# Mutations in an antibody Fv directed at immunity protein Imm1

The target is immunity protein Imm1 from Streptomyces.

Target sequence (residues cited without a prefix): MSTASEVRSLSVCARWHDGLVADLERIAAEITAYVRALDESTTLRHHFRHADEEGGLWYIEAVPDRGELTVIKQAELTSAGQLHRYSWEHLEDEHGGLTDRAIDPEEDPLEAIPVEEFQRVWTR

Starting Fv (heavy chain H: and light chain L:, each numbered sequentially): VH: EVQLVESGGGLVQPGGSLRLSCAASGFTSDVYPMNWVRQAPGKGLEWVSWIRILRGSIYYADSVKGRFTISRDNAKNSLSLQMNSLRDEDTAVYYCAREYYEVDGKPTEVWGQGTTVTVSS VL: DIQMTQSPSSVSASVGDRVTITCRASQGIYNTVAWYQQKPGKAPKFLIYAASRLASGVPSRFSGSGSGTDFTLTISSLQPEDFATYYCLQDYSSPLTFGGGTKVEIK

In silico complex, binder last:
């Protein structure tokens, strides 16, 4: 399992399904509001890149959240050249979803990158 | 409509234990962090602990680490604070608080009215 | 742990006055400051997050500013319901820490 797969440890739907949740639309709205609030209020941003074992590239933007790093934007560039973006505007689709896992730079083998590198991928 | 109600406070001797509860109503998910905050008589606010159930993240103030345990009661949609080895300085009103996000994405917080813990010989 | 030094400890003011309260962090914390209002016998009320953004339902006479280590809460025209104690909070890292509080009293 690649580092990019470890970053996406659980989808929103899969995790809430195991938690016996009755209303997936309501839960998605709550996650959207939470991630949106972080995106709109936080000035400090961290950016990382990881190459998965399948030749794809993963780019993330994370923000501090009480001593943890929460992923607020995630771009997946497949080896075939397809780009899938996840954020509070688009939490998940048939190709994947925004990870709910906190990033640990000391334990997760992600490469720190400048914001400009992340933005070149995000804005394509 | 969204409410938090604390309970379980009381008078206890030093070295004793108490378990506080925070019952939540109007909330349906475990996405939001939940906190315990205390206020000693005539003093300011002190953060005690927070939990983020979805990730399993738990943090404590240094003054309570090893003595207090925060947990969720899954059957009752409630937050608990187990307090052991209580000291005089733990005397305070204990509040639970939870972040809540409006439809427009703006945060607010819901606070309970507090429960009083008195540690006295 | 990050220390939040709040000043003044109290201020006497009249309705209509402009009131300014400051907090200083012991290290840089970017904009990760919240402000709370508390009236006697009541739970704190959330006012400002991210140093300058108003929480839901907070009147526009409240404003916040600052970044790094120096932060300010301002009440542009004090109203009778604004007499209370105000606290800053850093939420940059755990443990979270409050300032010591500023009591706003009737002059």
């Amino acid at each position: 399992m690649s580092t990019a797969s470890e970053v996406r440890s659980l989808s929103v739907c899969a995790r809430w399904h195991d938690g016996l949740v009755a209303d997936l639309e309501r839960i998605a709205a709550e996650i959207t509001a939470y991630v949106r609030a972080l995106d709109e209020s936080t000035t400090l941003r961290h950016h990382f890149r990881h190459a998965d074992e399948e030749g794809g590239l993963w780019y993330i933007e994370a923000v501090p959240d009480r001593g943890e790093l929460t992923v607020i934007k995630q771009a997946e560039l497949t080896s075939a050249g397809q780009l899938h973006r996840y954020s509070w505007e688009h939490l998940e689709d048939e190709h994947g979803g925004l990870t709910d896992r906190a990033i640990d730079p000391e334990e997760d083998p992600l490469e720190a990158i400048p914001v400009e590198e992340f933005q070149r991928v995000w804005t394509r | 409509e969204v409410q938090l109600v604390e309970s379980g406070g009381g008078l206890v001797q030093p070295g004793g234990s108490l378990r506080l509860s925070c019952a939540a109503s109007g909330f349906t998910s475990d996405v939001y962090p939940m906190n315990w905050v205390r206020q000693a008589p005539g003093k300011g606010l002190e953060w005690v602990s927070w939990i983020r159930i979805l990730r399993g993240s738990i943090y404590y103030a240094d003054s309570v680490k090893g003595r207090f345990t925060i947990s969720r009661d899954n059957a009752k949609n409630s937050l608990s604070l187990q307090m052991n080895s209580l000291r005089d300085e733990d005397t305070a009103v204990y509040y639970c608080a939870r972040e809540y996000y409006e439809v427009d994405g703006k945060p607010t917080e819901v606070w309970g009215q507090g429960t009083t813990v008195t540690v006295s010989s | 742990d990050i220390q939040m030094t709040q000043s003044p400890s109290s201020v006497s003011a009249s309705v209509g006055d402009r009131v300014t309260i400051t907090c200083r962090a012991s290290q840089g914390i970017y904009n990760t400051v919240a402000w709370y209002q508390q009236k006697p016998g009541k739970a704190p009320k959330f006012l400002i997050y991210a140093a300058s953004r108003l929480a839901s339902g907070v009147p526009s006479r409240f404003s916040g500013s600052g970044s790094g280590t120096d932060f300010t809460l301002t009440i542009s025209s004090l109203q009778p319901e604004d007499f209370a104690t105000y606290y800053c909070l850093q939420d940059y890292s755990s443990p979270l820490t409050f300032g010591g509080g500023t009591k706003v009293e009737i002059k």

All structures, and all judgments of whether a mutation strengthens, weakens or preserves binding, are computed rather than measured.

Trial 1. H:Y101S is a poorer predicted binder than the starting Fv, which serves as the reference until a variant improves on it. The tyrosine, in CDR-H3, lies against A33, Y34 and A37 on a target helix, whereas the serine variant cannot be placed reliably on the target. Serine is probably too small to cover this largely nonpolar patch.

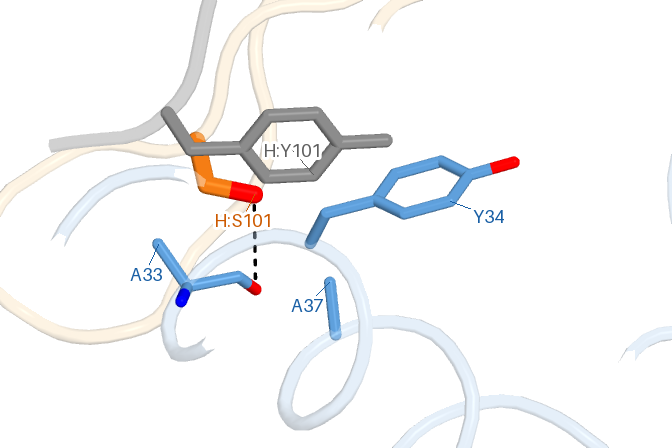
H:Y101S beside A33, Y34 and A37, with the old side chain in gray, the new one in orange and target residues in blue. Dashes in these pictures mark polar contacts in a single prediction; the discussion ignores those that don't recur across predictions.

Trial 2. With L:Y30W, predicted binding is essentially unchanged, and the reference keeps its tyrosine. Either ring at this CDR-L1 position rests against L44. The leucine seems to accept both aromatic partners, with no evident benefit from the larger one.

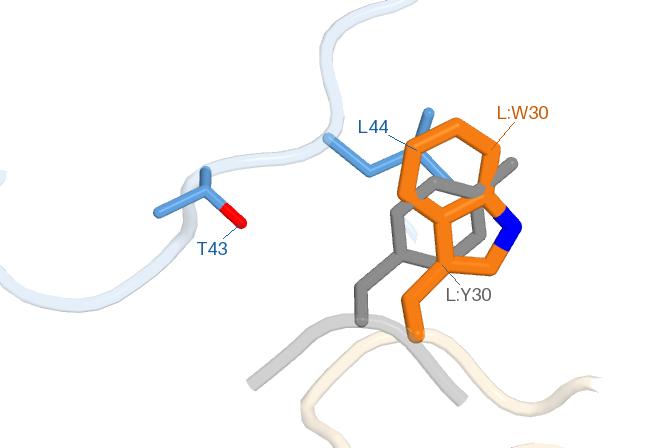
L:Y30W with target residues T43 and L44.

Trial 3. H:S29H/H:E102W underperforms in silico and is set aside. In CDR-H1, H:S29 sits against W16 and hydrogen bonds to E30, while H:E102 in CDR-H3 only grazes A33. The variant has no dependable modelled pose. Histidine may be too bulky for the serine's site, but the tryptophan could also be responsible.

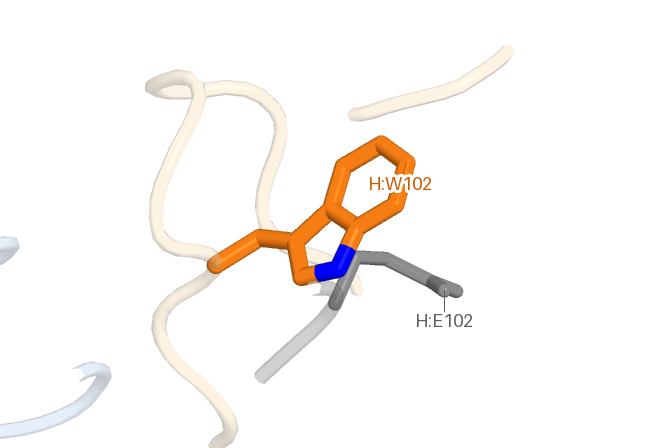
The H:E102W mutation, with no target residue near enough to be drawn.

Trial 4. H:Y32F/L:T32Y is predicted to bind more tightly and becomes the reference. In CDR-H1, phenylalanine keeps the tyrosine's contact with E30 and adds Y34. In CDR-L1, a threonine with no stable contact gives way to a tyrosine that lies against T42 and P64 and hydrogen bonds to the P64 backbone. Elsewhere H:W50 reaches E68, while H:V31 loses Y34 and L:Y49 loses S41. Filling unused space beside P64 plausibly helps, although this trial cannot divide the credit between the mutations.

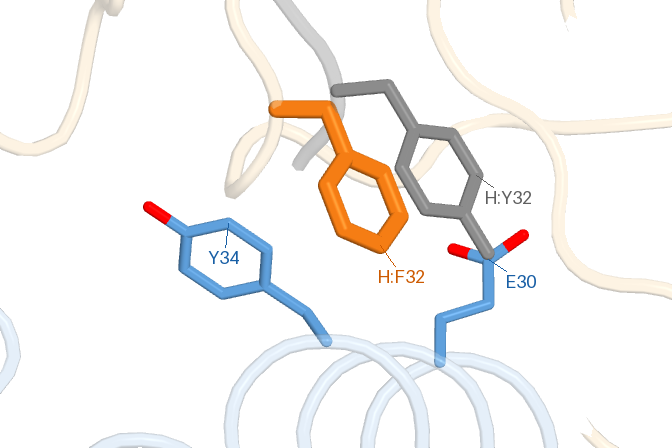
H:Y32F with target residues E30 and Y34.

Trial 5. H:T28I outperforms the reference in silico and is carried forward. This CDR-H1 position is peripheral: threonine brushes D23 and isoleucine brushes R26, so its own contacts do not explain the gain. Nearby, H:D30 forms a salt bridge with R26, and H:V31 settles against E30 and Y34. H:R52 loses its salt bridge with D65 but also escapes the like charge of R66. The benefit may come indirectly, from how the loop sits.

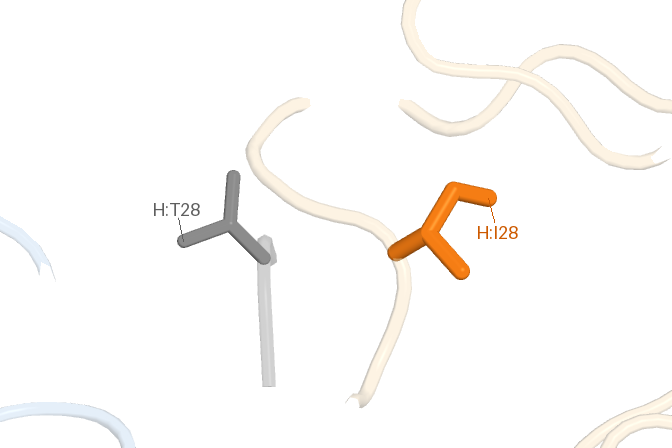
H:T28I, with the old binder laid onto the new pose and no target residue close enough to show.

Trial 6. With L:N31L, predicted binding is reduced, so the asparagine stays. Its amide, in CDR-L1, hydrogen bonds to the backbone of S41, whereas leucine has no polar group to offer and hardly meets that residue. Losing the bond is a likely cause, though the H:D30 and H:V31 contacts gained in trial 5 also disappear.

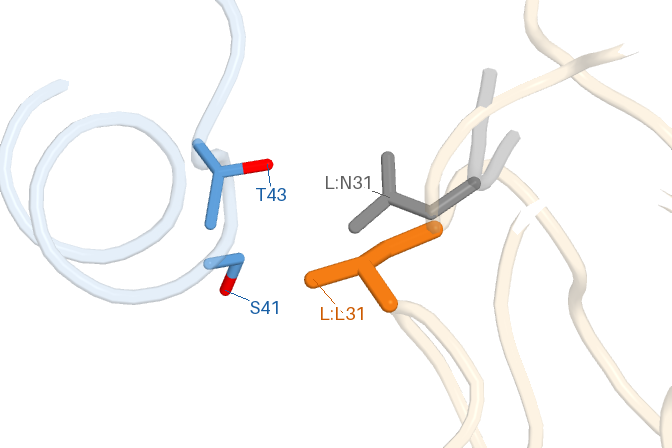
L:N31L with target residues S41 and T43.

Trial 7. H:R55S/L:S93R is a far poorer predicted binder and is dropped. H:R55, in CDR-H2, forms a salt bridge with E68, hydrogen bonds to T70 and the D100 backbone, and leans on A102. Serine only skims E68 and D100, and a new salt bridge from H:R52 to E68 does not make up the difference. In CDR-L3, either residue at L:93 makes only glancing contact with R66 and G67. The lost arginine network is the likelier cause, although neither mutation is tested alone.

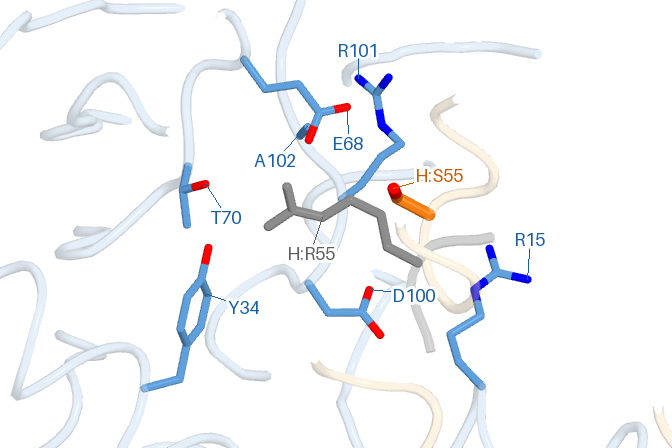
H:R55S amid target residues including E68, T70, D100 and A102.

Trial 8. L:Y32F is predicted to bind more weakly, and the reference stands. Phenylalanine still rests on P64 but lacks the hydroxyl that bonds to its backbone. L:Y92 also loses contact with P64, and H:D30 loses its salt bridge with R26. Since only the hydroxyl is removed, the comparison suggests that this CDR-L1 tyrosine contributes a useful hydrogen bond as well as a ring.

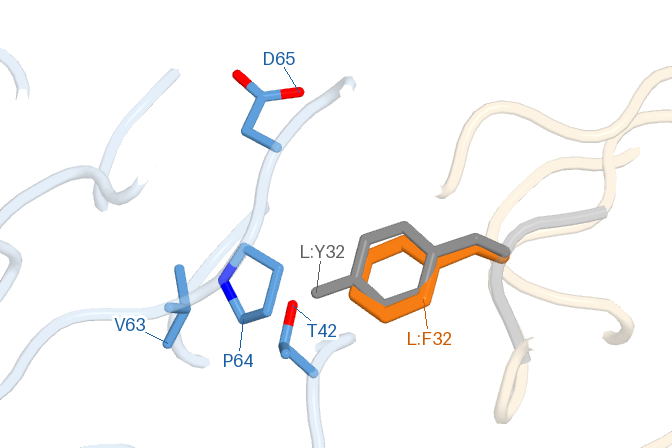
L:Y32F with target residues T42, V63, P64 and D65.

Trial 9. L:Y92Q underperforms in silico and is not kept. This CDR-L3 residue shares a main-chain hydrogen bond with G67, which survives the change of side chain. The ring's contact with P64 does not. Aromatic rings often stack well on proline, and glutamine appears to be a poor substitute, even though H:R52 gains salt bridges with D65 and E68 while moving near R66.

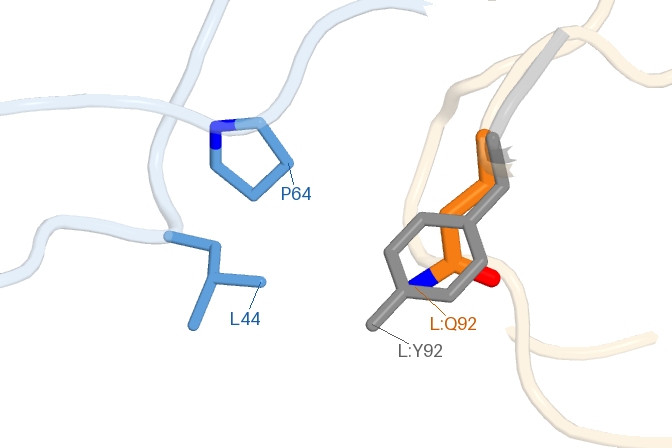
L:Y92Q with target residues L44 and P64.

Trial 10. With L:N31Q/L:Y32T, predicted binding is greatly reduced, and both mutations are discarded. Glutamine, one methylene longer than asparagine, loses the bond to the S41 backbone and merely brushes T42. Threonine gives up both the packing and the hydrogen bond at P64, and L:Y92 loses that proline too. The large drop may reflect CDR-L1 losing adjacent anchors at once, though the share of each is unknown.

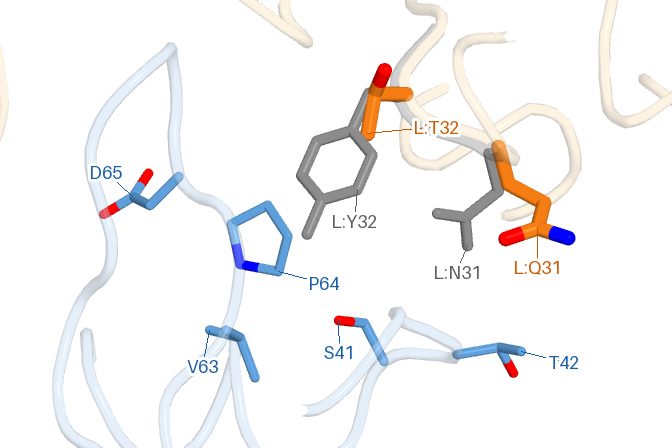
L:N31Q/L:Y32T with target residues S41, T42, V63, P64 and D65.

Trial 11. H:V31D/L:Y92I is predicted to bind far more weakly and is not adopted. In the reference, H:V31 of CDR-H1 nestles against E30, I31 and Y34, while L:Y92 touches P64 and bonds to G67 through its backbone. No reliable complex emerges for the variant. Aspartate would put a negative charge beside E30 and a nonpolar surface, and isoleucine removes the ring from P64. Either or both could account for the loss.

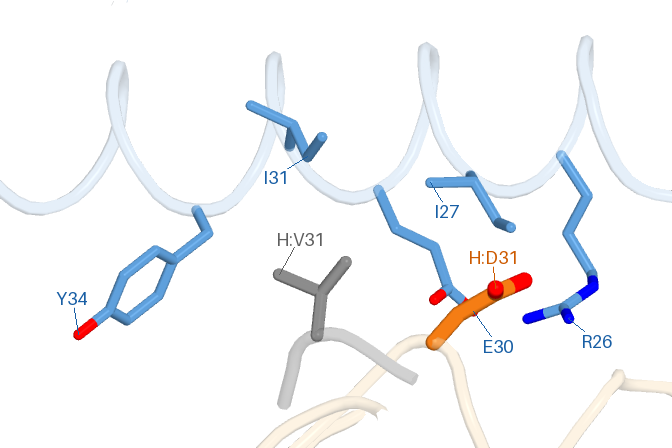
H:V31D laid onto the earlier design's pose, near R26, I27, E30, I31 and Y34.

Trial 12. H:P33N is a poorer predicted binder, leaving the reference as it is. The CDR-H1 proline lies against R66, which asparagine scarcely touches. Salt bridges from H:D30 to R26 and from H:R98 to E30 are lost, while H:R52 gains others with D65 and E68. Asparagine's shape seems to fit the space beside R66 less well.

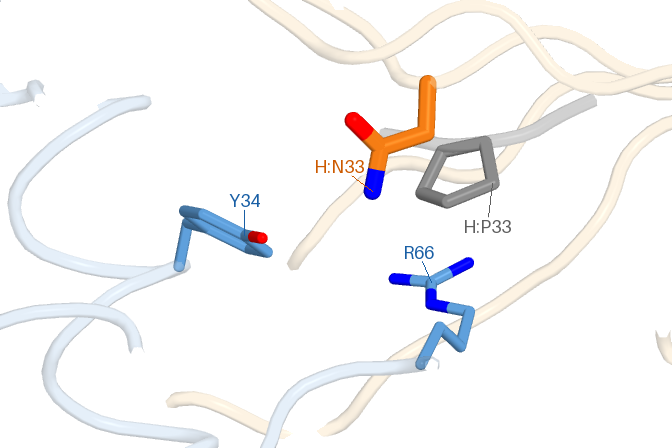
H:P33N with target residues Y34 and R66.

Trial 13. H:E99M underperforms in silico by a wide margin, so the glutamate remains. This CDR-H3 residue forms a salt bridge with R66, and with methionine the Fv finds no convincing position on the target. Methionine has similar reach but no charge, which suggests that R66 needs a negative partner when the binder's loops surround it.

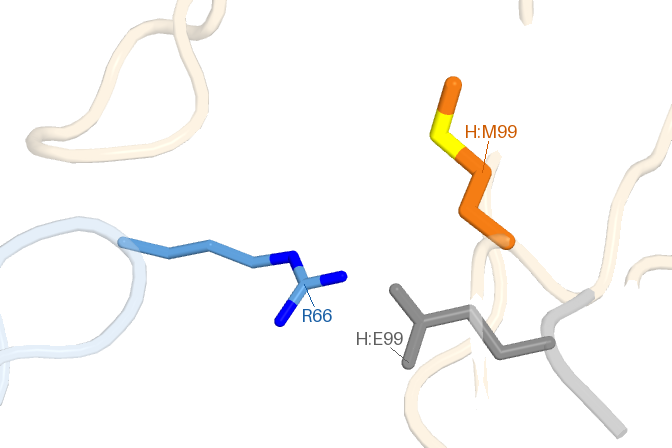
H:E99M laid onto the earlier design's pose, beside R66.

Trial 14. For H:D30N/H:W50Y, predicted binding is reduced, and neither mutation is retained. In CDR-H1, aspartate pairs with R26 and touches I27, whereas neutral asparagine makes only faint contact with W16, H17 and D18. In CDR-H2, tyrosine lies against R66 as tryptophan does. E30 also loses its contacts with H:V31 and H:R98. The pattern points toward a looser hold on the target helix, but an effect of the smaller ring cannot be excluded.

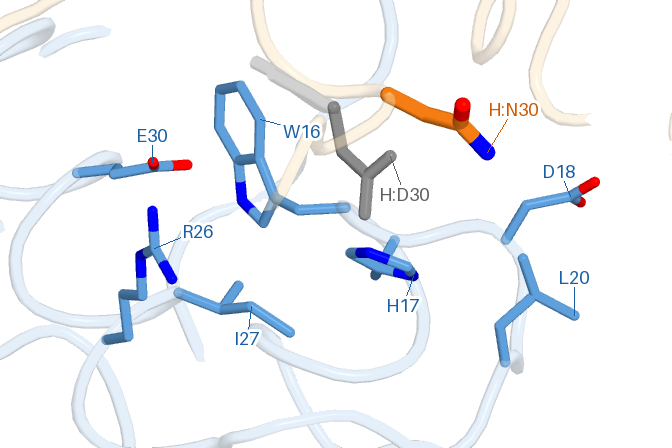
H:D30N amid target residues including W16, H17, D18, R26 and I27.

Trial 15. H:I28R is predicted to bind more weakly, and isoleucine stays. Where isoleucine only grazes R26, arginine presses against it and brings two positive charges together. R26 loses its contacts with H:F27 and H:D30, and H:V31 loses I31. Repulsion probably unsettles CDR-H1 by more than the added contact is worth.

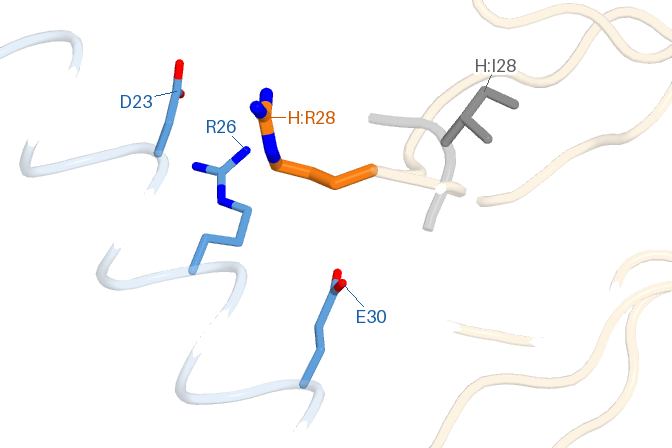
H:I28R with target residues D23, R26 and E30.

Trial 16. H:L54K leaves predicted binding about unchanged and is not carried forward. The CDR-H2 leucine touches R15 and I31, and its backbone hydrogen bonds to R15. Lysine lies against S11 and R15, close to the latter's positive charge. Elsewhere H:F27 and H:Y101 gain contacts while H:D30 and H:V31 lose some, so the changes may roughly cancel.

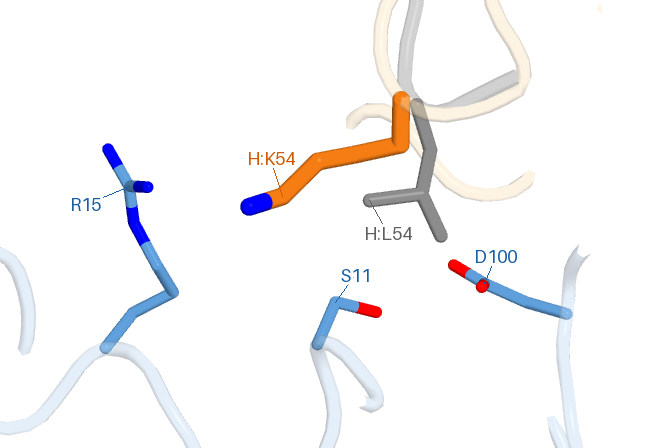
H:L54K near S11, R15 and D100, with the old binder laid onto the new pose.

Trial 17. H:P33T is a better predicted binder and becomes the reference. Threonine preserves the proline's packing against R66 and adds a hydrogen bond to it. The H:V103 backbone also bonds to R36, and Y34 exchanges its contacts with H:V31 and H:F32 for one with H:Y101. H:D30 loses its salt bridge with R26, which therefore appears dispensable. Comparison with trial 12 suggests that polarity helps here when the side chain also stays snug against R66.

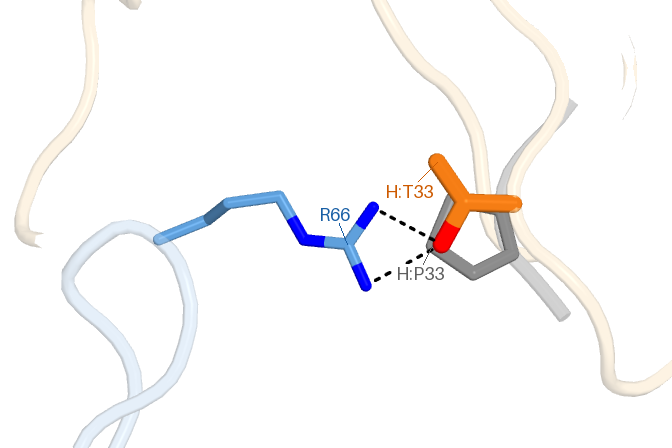
H:P33T with target residue R66.

The best design overall carries H:T28I/H:Y32F/H:P33T/L:T32Y and is a far better predicted binder than the starting Fv.

Its sequence: VH: EVQLVESGGGLVQPGGSLRLSCAASGFISDVFTMNWVRQAPGKGLEWVSWIRILRGSIYYADSVKGRFTISRDNAKNSLSLQMNSLRDEDTAVYYCAREYYEVDGKPTEVWGQGTTVTVSS VL: DIQMTQSPSSVSASVGDRVTITCRASQGIYNYVAWYQQKPGKAPKFLIYAASRLASGVPSRFSGSGSGTDFTLTISSLQPEDFATYYCLQDYSSPLTFGGGTKVEIK

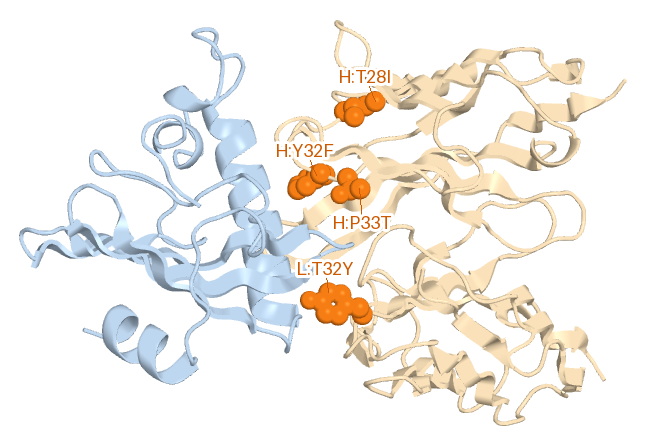
The whole final complex, with the target in pale blue, the binder in pale orange and the side chains that differ from the start as orange spheres.

The predictions favor a binder that encloses the target segment from P64 to T70. R66 is best met by a negative charge at H:99 and a compact hydrogen-bonding threonine at H:33, with H:W50 and L:L96 packed around it. P64 favors tyrosines at L:32 and L:92, the former bonding to its backbone. E68 is held by H:S57, H:Y59 and H:R55, a long, positive side chain that also reaches T70 and D100, although its importance is inferred from a paired mutation.

Along the helical face, the predictions favor a large ring at H:101, isoleucine at H:28 and asparagine at L:31 for the S41 backbone. Paired mutations lend less certain support to serine at H:29, valine at H:31 and phenylalanine at H:32. There is some freedom at L:30, which accepts tryptophan, and at H:54, which accepts lysine. The changes to avoid are removing the charge at H:99, placing asparagine at H:33, putting a positive charge at H:28 beside R26, stripping rings or hydrogen bonds from the anchoring residues and, probably, putting a negative charge at H:31 beside E30.